The binder covered a mostly helical surface of a DUF86 domain-containing protein, where methionines, isoleucines and valines lay among aromatic and charged side chains. The binder itself was a 68-residue minibinder that met this surface with its second and third helices and its C-terminal tail. All structures and effects described here were computed rather than measured, and real binding may differ.

Target sequence: MKREYKLYIRDIHDSIVKIDEFVAGMNYDKFSKDTKTSDAVVRRLEIIGEASKNVPRDVKLKYKTIPWADMSKMRDKIAHDYFGINLMIVWKVIREELPGLQSGIAEILRQMKEKV

Starting binder: MPMSREDRELLARIDRKWRAEPHGKRAYERDMADLERIMRKYPDNPRAQKAAESIVDVVAKSYGAVLF

Modelled complex:
Amino acid sequence: MKREYKLYIRDIHDSIVKIDEFVAGMNYDKFSKDTKTSDAVVRRLEIIGEASKNVPRDVKLKYKTIPWADMSKMRDKIAHDYFGINLMIVWKVIREELPGLQSGIAEILRQMKEKV
Amino acid sequence: MPMSREDRELLARIDRKWRAEPHGKRAYERDMADLERIMRKYPDNPRAQKAAESIVDVVAKSYGAVLF
Repeated sequence: MKREYKLYIRDIHDSIVKIDEFVAGMNYDKFSKDTKTSDAVVRRLEIIGEASKNVPRDVKLKYKTIPWADMSKMRDKIAHDYFGINLMIVWKVIREELPGLQSGIAEILRQMKEKV
Repeated sequence: MPMSREDRELLARIDRKWRAEPHGKRAYERDMADLERIMRKYPDNPRAQKAAESIVDVVAKSYGAVLF
């Protein structure tokens, strides 16, 4: 059980790293025209959201600065009747939300290693 | 490339409009299309990108079309 949630935290971190790699050197114009990249980013956002649903409540309470609920809702919005994901909203998430999330998730991983 | 006066005024108008009250689907689609055009027109202008992104957030939150 505790080993299982470390894997979900790792999945979130790795997915953010992949998104950064996919969009490296892009501006919005290039991102919006590159369907392979935008599809890959959306899939990674789904992975982030699904993994966050599987993080135990006691872990979420320990790391309250991580927006666990927002991440979980993101997966549901992508998965259900997804009436034109606006790529500008995806881009805003990449630019404005993911850097802070990456830092917070990396800190969780560091703390788990130190506790082991 | 600096933003034209017309484009700066467009951004300010969309921002004021959506901060003042909610709007419907046709207004959402039109204003988001204008914001996207600005982001495409000024791809290497960080101030234009940040301004447009901020207003995208305002519009998306007001309309209920946010991911995060």

Each variant made one change to the parent sequence, meaning the best design up to that point.

## F68Y

The predicted affinity conferred by F68Y trailed that of the parent sequence. Phe68, the binder's last residue, had rested against the target's Asp70, Met71, Met74, Val93 and Glu97. Tyrosine adds only a hydroxyl, which may have been awkward to fit into this partly nonpolar site, but the variant had no reliable pose in which to check.

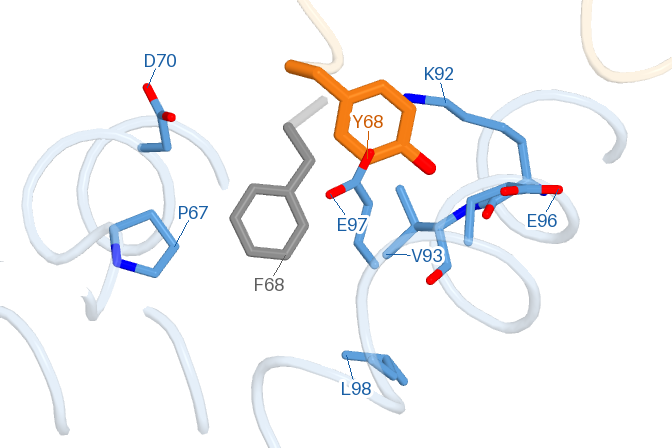
F68Y laid onto the parent's pose near target Asp70, Val93 and Glu97, with the old side chain gray, the new one orange and target residues blue. The close-ups each come from a single predicted structure, whose polar contacts are dashed; a bond that most other predictions lack is treated as absent in the text.

## E36M

With E36M, the binder was predicted to hold the target far less firmly. Glu36, on the binder's second helix, had hydrogen-bonded to target Tyr28 while lying against that ring and Met88. Methionine offers a flexible nonpolar chain but no carboxylate, so losing the hydrogen bond was a plausible cause. Its own contacts remained uncertain.

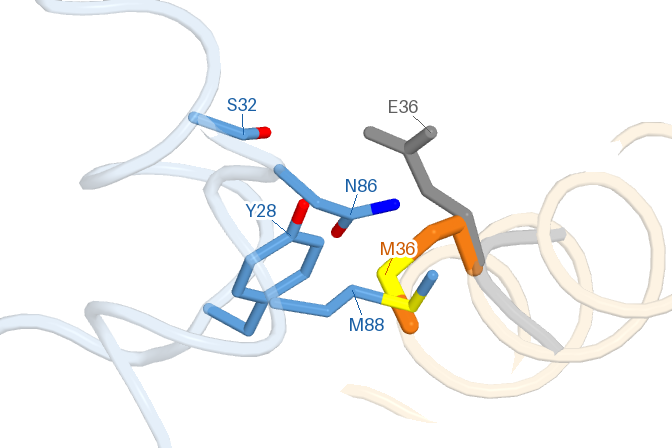
E36M overlaid on the parent's pose, beside target Tyr28, Ser32 and Met88.

## V66P

Judged against the parent sequence, V66P diminished predicted binding. Val66, in the binder's tail, had made a backbone hydrogen bond to target Lys77. Proline restricts the backbone and lacks an amide hydrogen, so it may have disturbed the shape that bond required. The variant could not be placed with confidence.

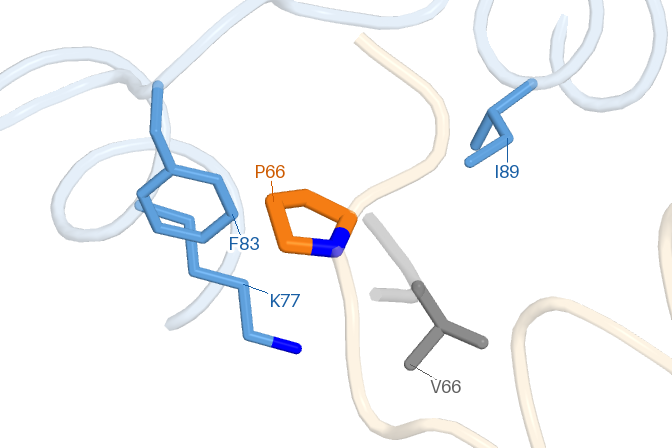
V66P on the parent's pose, with target Lys77, Phe83 and Ile89.

## M39T

M39T greatly weakened the computed binding. Met39, on the binder's second helix, had touched both Tyr28 and Met88 of the target. No dependable pose emerged, but the shorter, more polar threonine probably could not span the same surface.

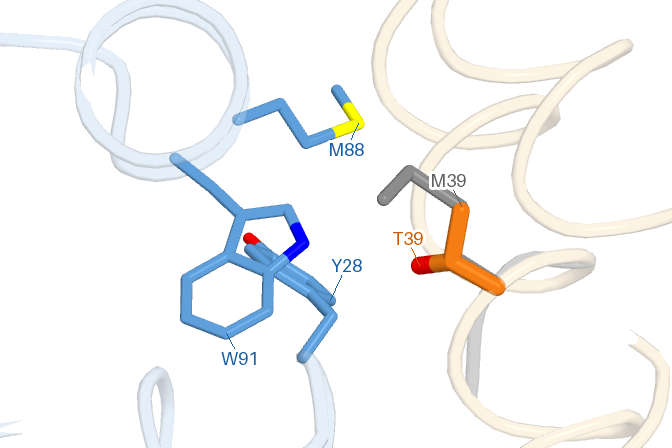
M39T superimposed on the parent's pose near target Tyr28, Met88 and Trp91.

## R40H

Under R40H, predicted binding was better. Arg40, on the binder's second helix, had formed a salt bridge with target Asp29 and a hydrogen bond to Ser32, but its positive charge also sat close to Lys33.

Histidine hydrogen-bonded to Asp29 and settled against both that residue and Tyr28. A mostly neutral ring may have suited this patch of mixed charge by keeping a polar link while easing repulsion. R40H was carried forward.

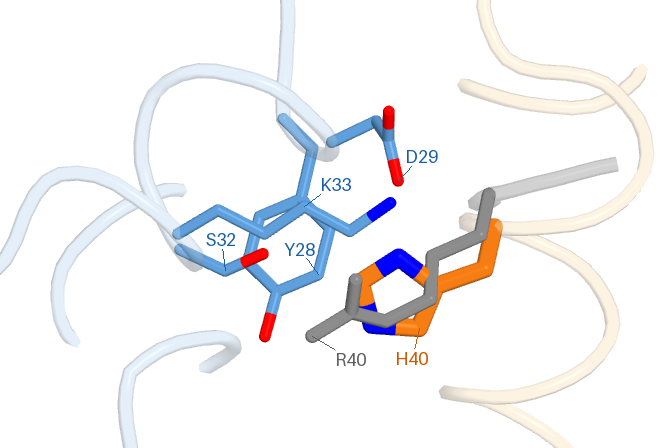
R40H with target Tyr28, Asp29, Ser32 and Lys33.

## L67V

The L67V variant was expected to associate far less readily than its parent sequence. Leu67, in the binder's tail, had nestled among target Met74, Ile89 and Val90. Valine is also hydrophobic, but it is shorter and branches nearer the backbone. It probably fell short of this cluster, although its pose was too uncertain to confirm that.

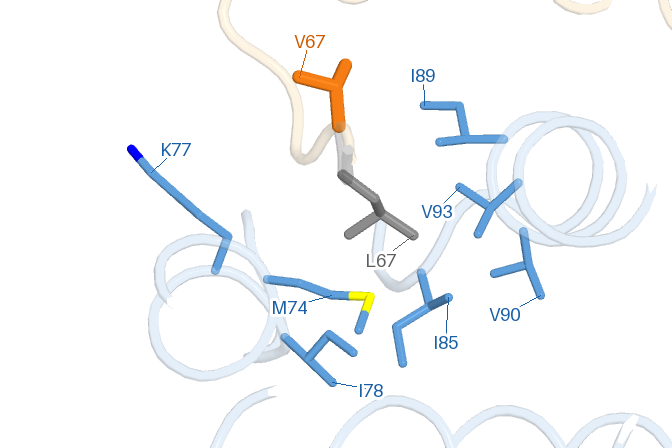
L67V among target Met74, Ile89, Val90 and Val93.

## E36F

The modelled affinity with E36F fell far below that of the parent sequence. Phenylalanine could not reproduce the hydrogen bond from the binder's Glu36 to target Tyr28, and no trustworthy pose was found. As with methionine, a nonpolar side chain seemed a poor substitute, even with the target's Tyr28 and Met88 close by.

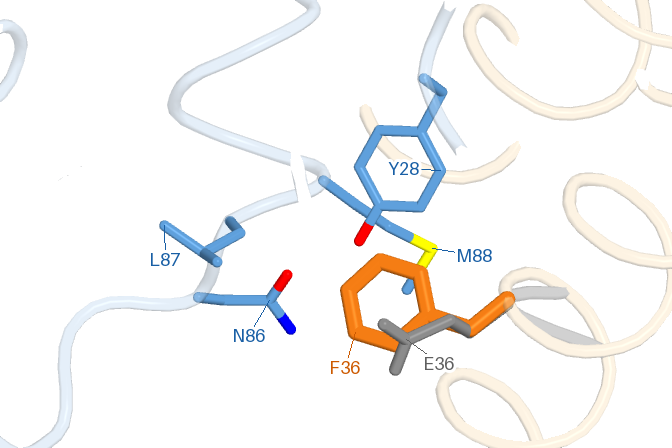
E36F laid onto the parent's pose beside target Tyr28, Asn86 and Met88.

## D57Q

With D57Q, the binder's predicted hold on the target was much looser. Asp57, on the binder's third helix, had leaned against target Lys92 and formed a salt bridge with it. Glutamine is longer and uncharged. The loss of the charge pair was a likely explanation, though the new contacts could not be established.

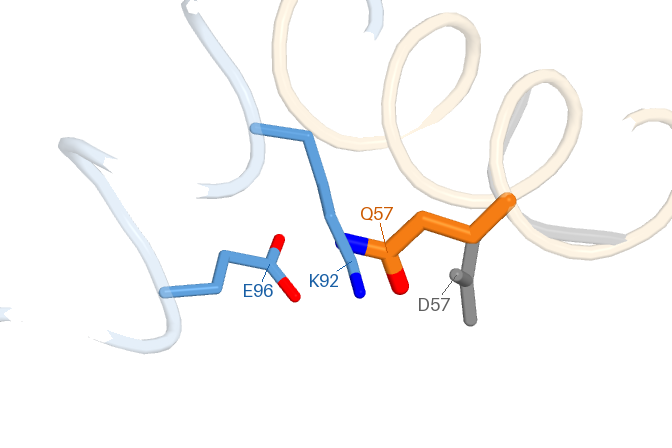
D57Q overlaid on the parent's pose, with target Lys92 and Glu96.

## L35I

Compared with the parent sequence, L35I improved predicted binding. This position on the binder's second helix touched target Met88 both before and after, so the contacts did not explain the gain. Isoleucine's branch near the backbone may simply have given a better local fit. L35I joined R40H in the parent sequence.

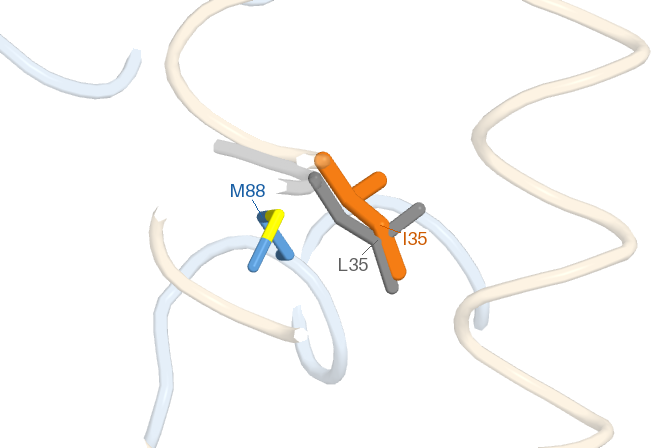
L35I next to target Met88.

## D57R

D57R weakened the modelled binding. Arginine still lay against target Lys92, but exchanged aspartate's salt bridge to that lysine for one to Glu96. Elsewhere, the binder's Phe68 gained a contact with target Leu101.

These additions apparently did not compensate for putting a positive charge beside Lys92. Together with D57Q, the result suggested that pairing with the lysine was what made aspartate useful.

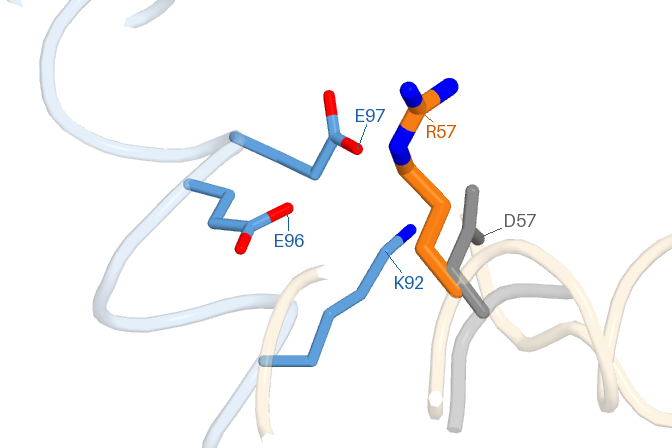
D57R with target Lys92, Glu96 and Glu97.

## E36Y

Under E36Y, computed binding was far worse, and the binder's placement was uncertain. Tyrosine can form hydrogen bonds, but its hydroxyl sits at the far end of a bulky, rigid ring. The way Glu36 met target Tyr28 and Met88 thus seemed to depend on glutamate's particular shape and carboxylate, which methionine, phenylalanine and tyrosine all lack.

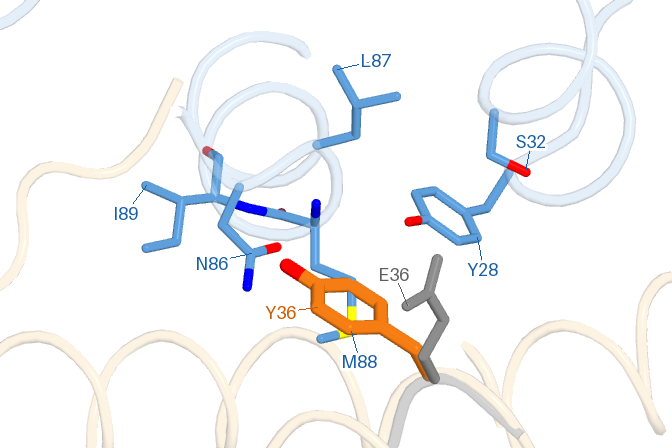
E36Y on the parent's pose near target Tyr28, Ser32, Asn86 and Met88.

## M39G

The M39G variant was predicted to associate much less readily than the parent sequence. Glycine removed the binder side chain that had spanned target Tyr28 and Met88, and it also tends to destabilize helices. There was no reliable pose to inspect, but both glycine and threonine pointed to a need for methionine's nonpolar reach.

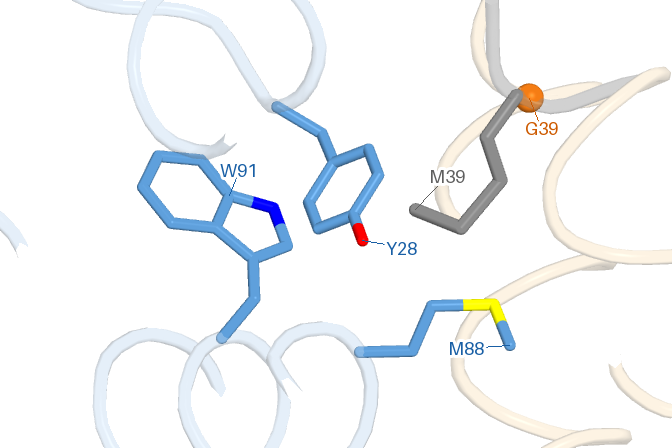
M39G superimposed on the parent's pose, with target Tyr28, Met88 and Trp91.

## E53L

The predicted affinity conferred by E53L far exceeded that of the parent sequence. Glu53, on the binder's third helix, had touched and hydrogen-bonded to target Trp91 and formed a salt bridge with Arg95. It had also been close to the similarly charged Glu96.

Leucine gave up the polar bonds and lay against Trp91 and Lys92. The tryptophan ring and the lysine's hydrocarbon stem probably made a good seat for it, and removing the repulsion may have helped too. E53L was kept alongside L35I and R40H.

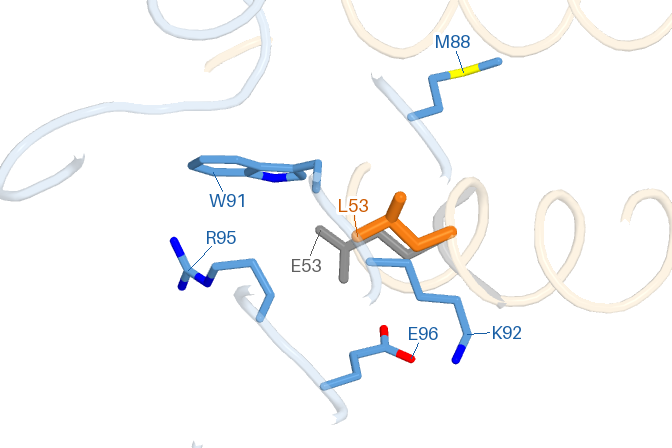
E53L beside target Trp91, Lys92, Arg95 and Glu96.

## F68L

With F68L, the binder was expected to hold the target less firmly. Its Phe68 had contacted target Pro67, Asp70, Met71, Met74, Val93 and Glu97, whereas leucine only grazed Lys73.

The pose also shifted. Binder Lys25, Leu53 and Val66 picked up contacts with target Phe83, Met88 and Lys77, respectively. Meanwhile, binder Met32 lost touch with target Ile89, Pro43 lost its backbone hydrogen bond to target Asn27, and Asp57 lost its salt bridge to target Lys92. The phenyl ring therefore appeared to help position the whole binder, and neither leucine nor tyrosine matched it.

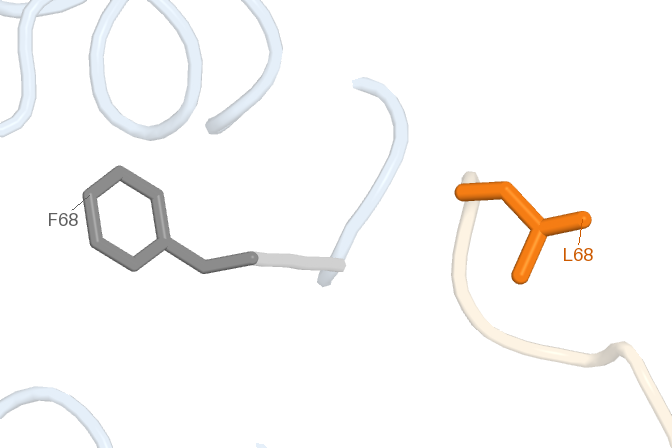
F68L, with the earlier binder laid onto the new pose and no target residue close enough to be drawn.

## I35T

Judged against the parent sequence, I35T made essentially no difference to predicted binding. Threonine kept the contact with target Met88, while the binder's Leu53 gained one with target Glu96. Threonine and isoleucine both branch next to the backbone, unlike leucine, so shape may have mattered more here than hydrophobicity. The parent sequence retained Ile35.

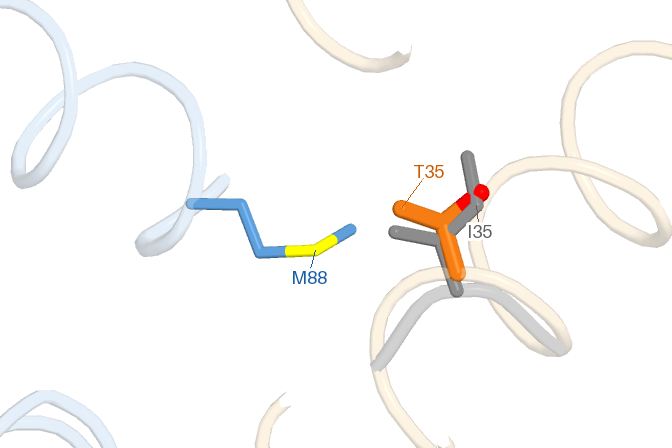
I35T next to target Met88.

## H40Y

H40Y left the computed binding about the same. The binder's His40 had touched target Tyr28 and hydrogen-bonded to Asp29. Tyrosine spread across Tyr28, Asp29, Ser32 and Lys33 and hydrogen-bonded to Ser32 instead. The broader contact brought no clear benefit, suggesting that either largely neutral, hydrogen-bonding ring could serve. His40 stayed.

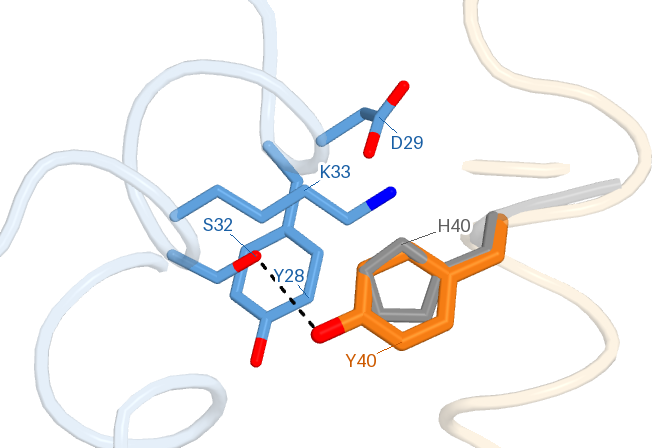
H40Y with target Tyr28, Asp29, Ser32 and Lys33.

## The design and its target

The best design overall was L35I+R40H+E53L. It was predicted to bind far better than the starting binder, and its interface was modelled with confidence.

Final sequence: MPMSREDRELLARIDRKWRAEPHGKRAYERDMADIERIMHKYPDNPRAQKAALSIVDVVAKSYGAVLF

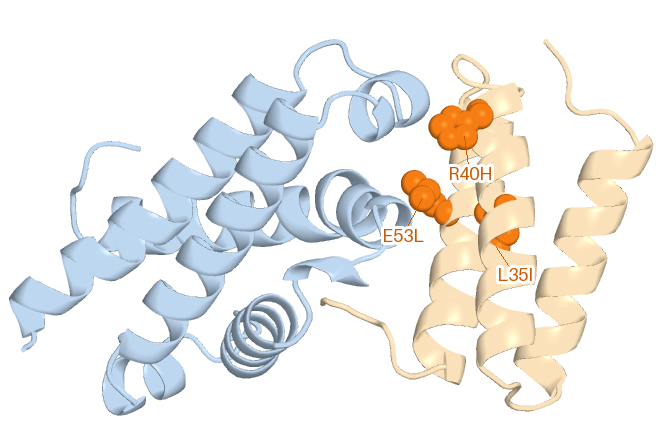
The whole final complex, with the target pale blue, the binder pale orange and the side chains changed by L35I+R40H+E53L as orange spheres.

The predictions favored a binder that covered the target's nonpolar surface while keeping a few well-placed polar bonds. On the second helix, that meant Glu36 to hydrogen-bond with target Tyr28 and the long Met39 to span Tyr28 and Met88. There was more latitude at position 35, which accepted isoleucine or threonine against target Met88, and at position 40, which accepted histidine or tyrosine near target Asp29.

On the third helix, they favored a hydrophobic Leu53 against target Trp91 and Lys92, with an acidic Asp57 paired to that lysine. In the tail, they preferred Val66 with its backbone bond to target Lys77, Leu67 reaching target Ile89 and Val90, and Phe68 in the site around target Met71, Met74 and Val93. Binder Met32, Val56 and Ala60 also covered the target's Met88 and Ile89 patch, but were never varied.

The predictions argued against shortening the side chains at 39 or 67, putting methionine or an aromatic ring at 36, giving up the negative charge at 57, placing proline at 66, and trading Phe68 for tyrosine or leucine. They also suggested caution with any charge set beside a like charge on the target, even when it forms a salt bridge with another neighbor.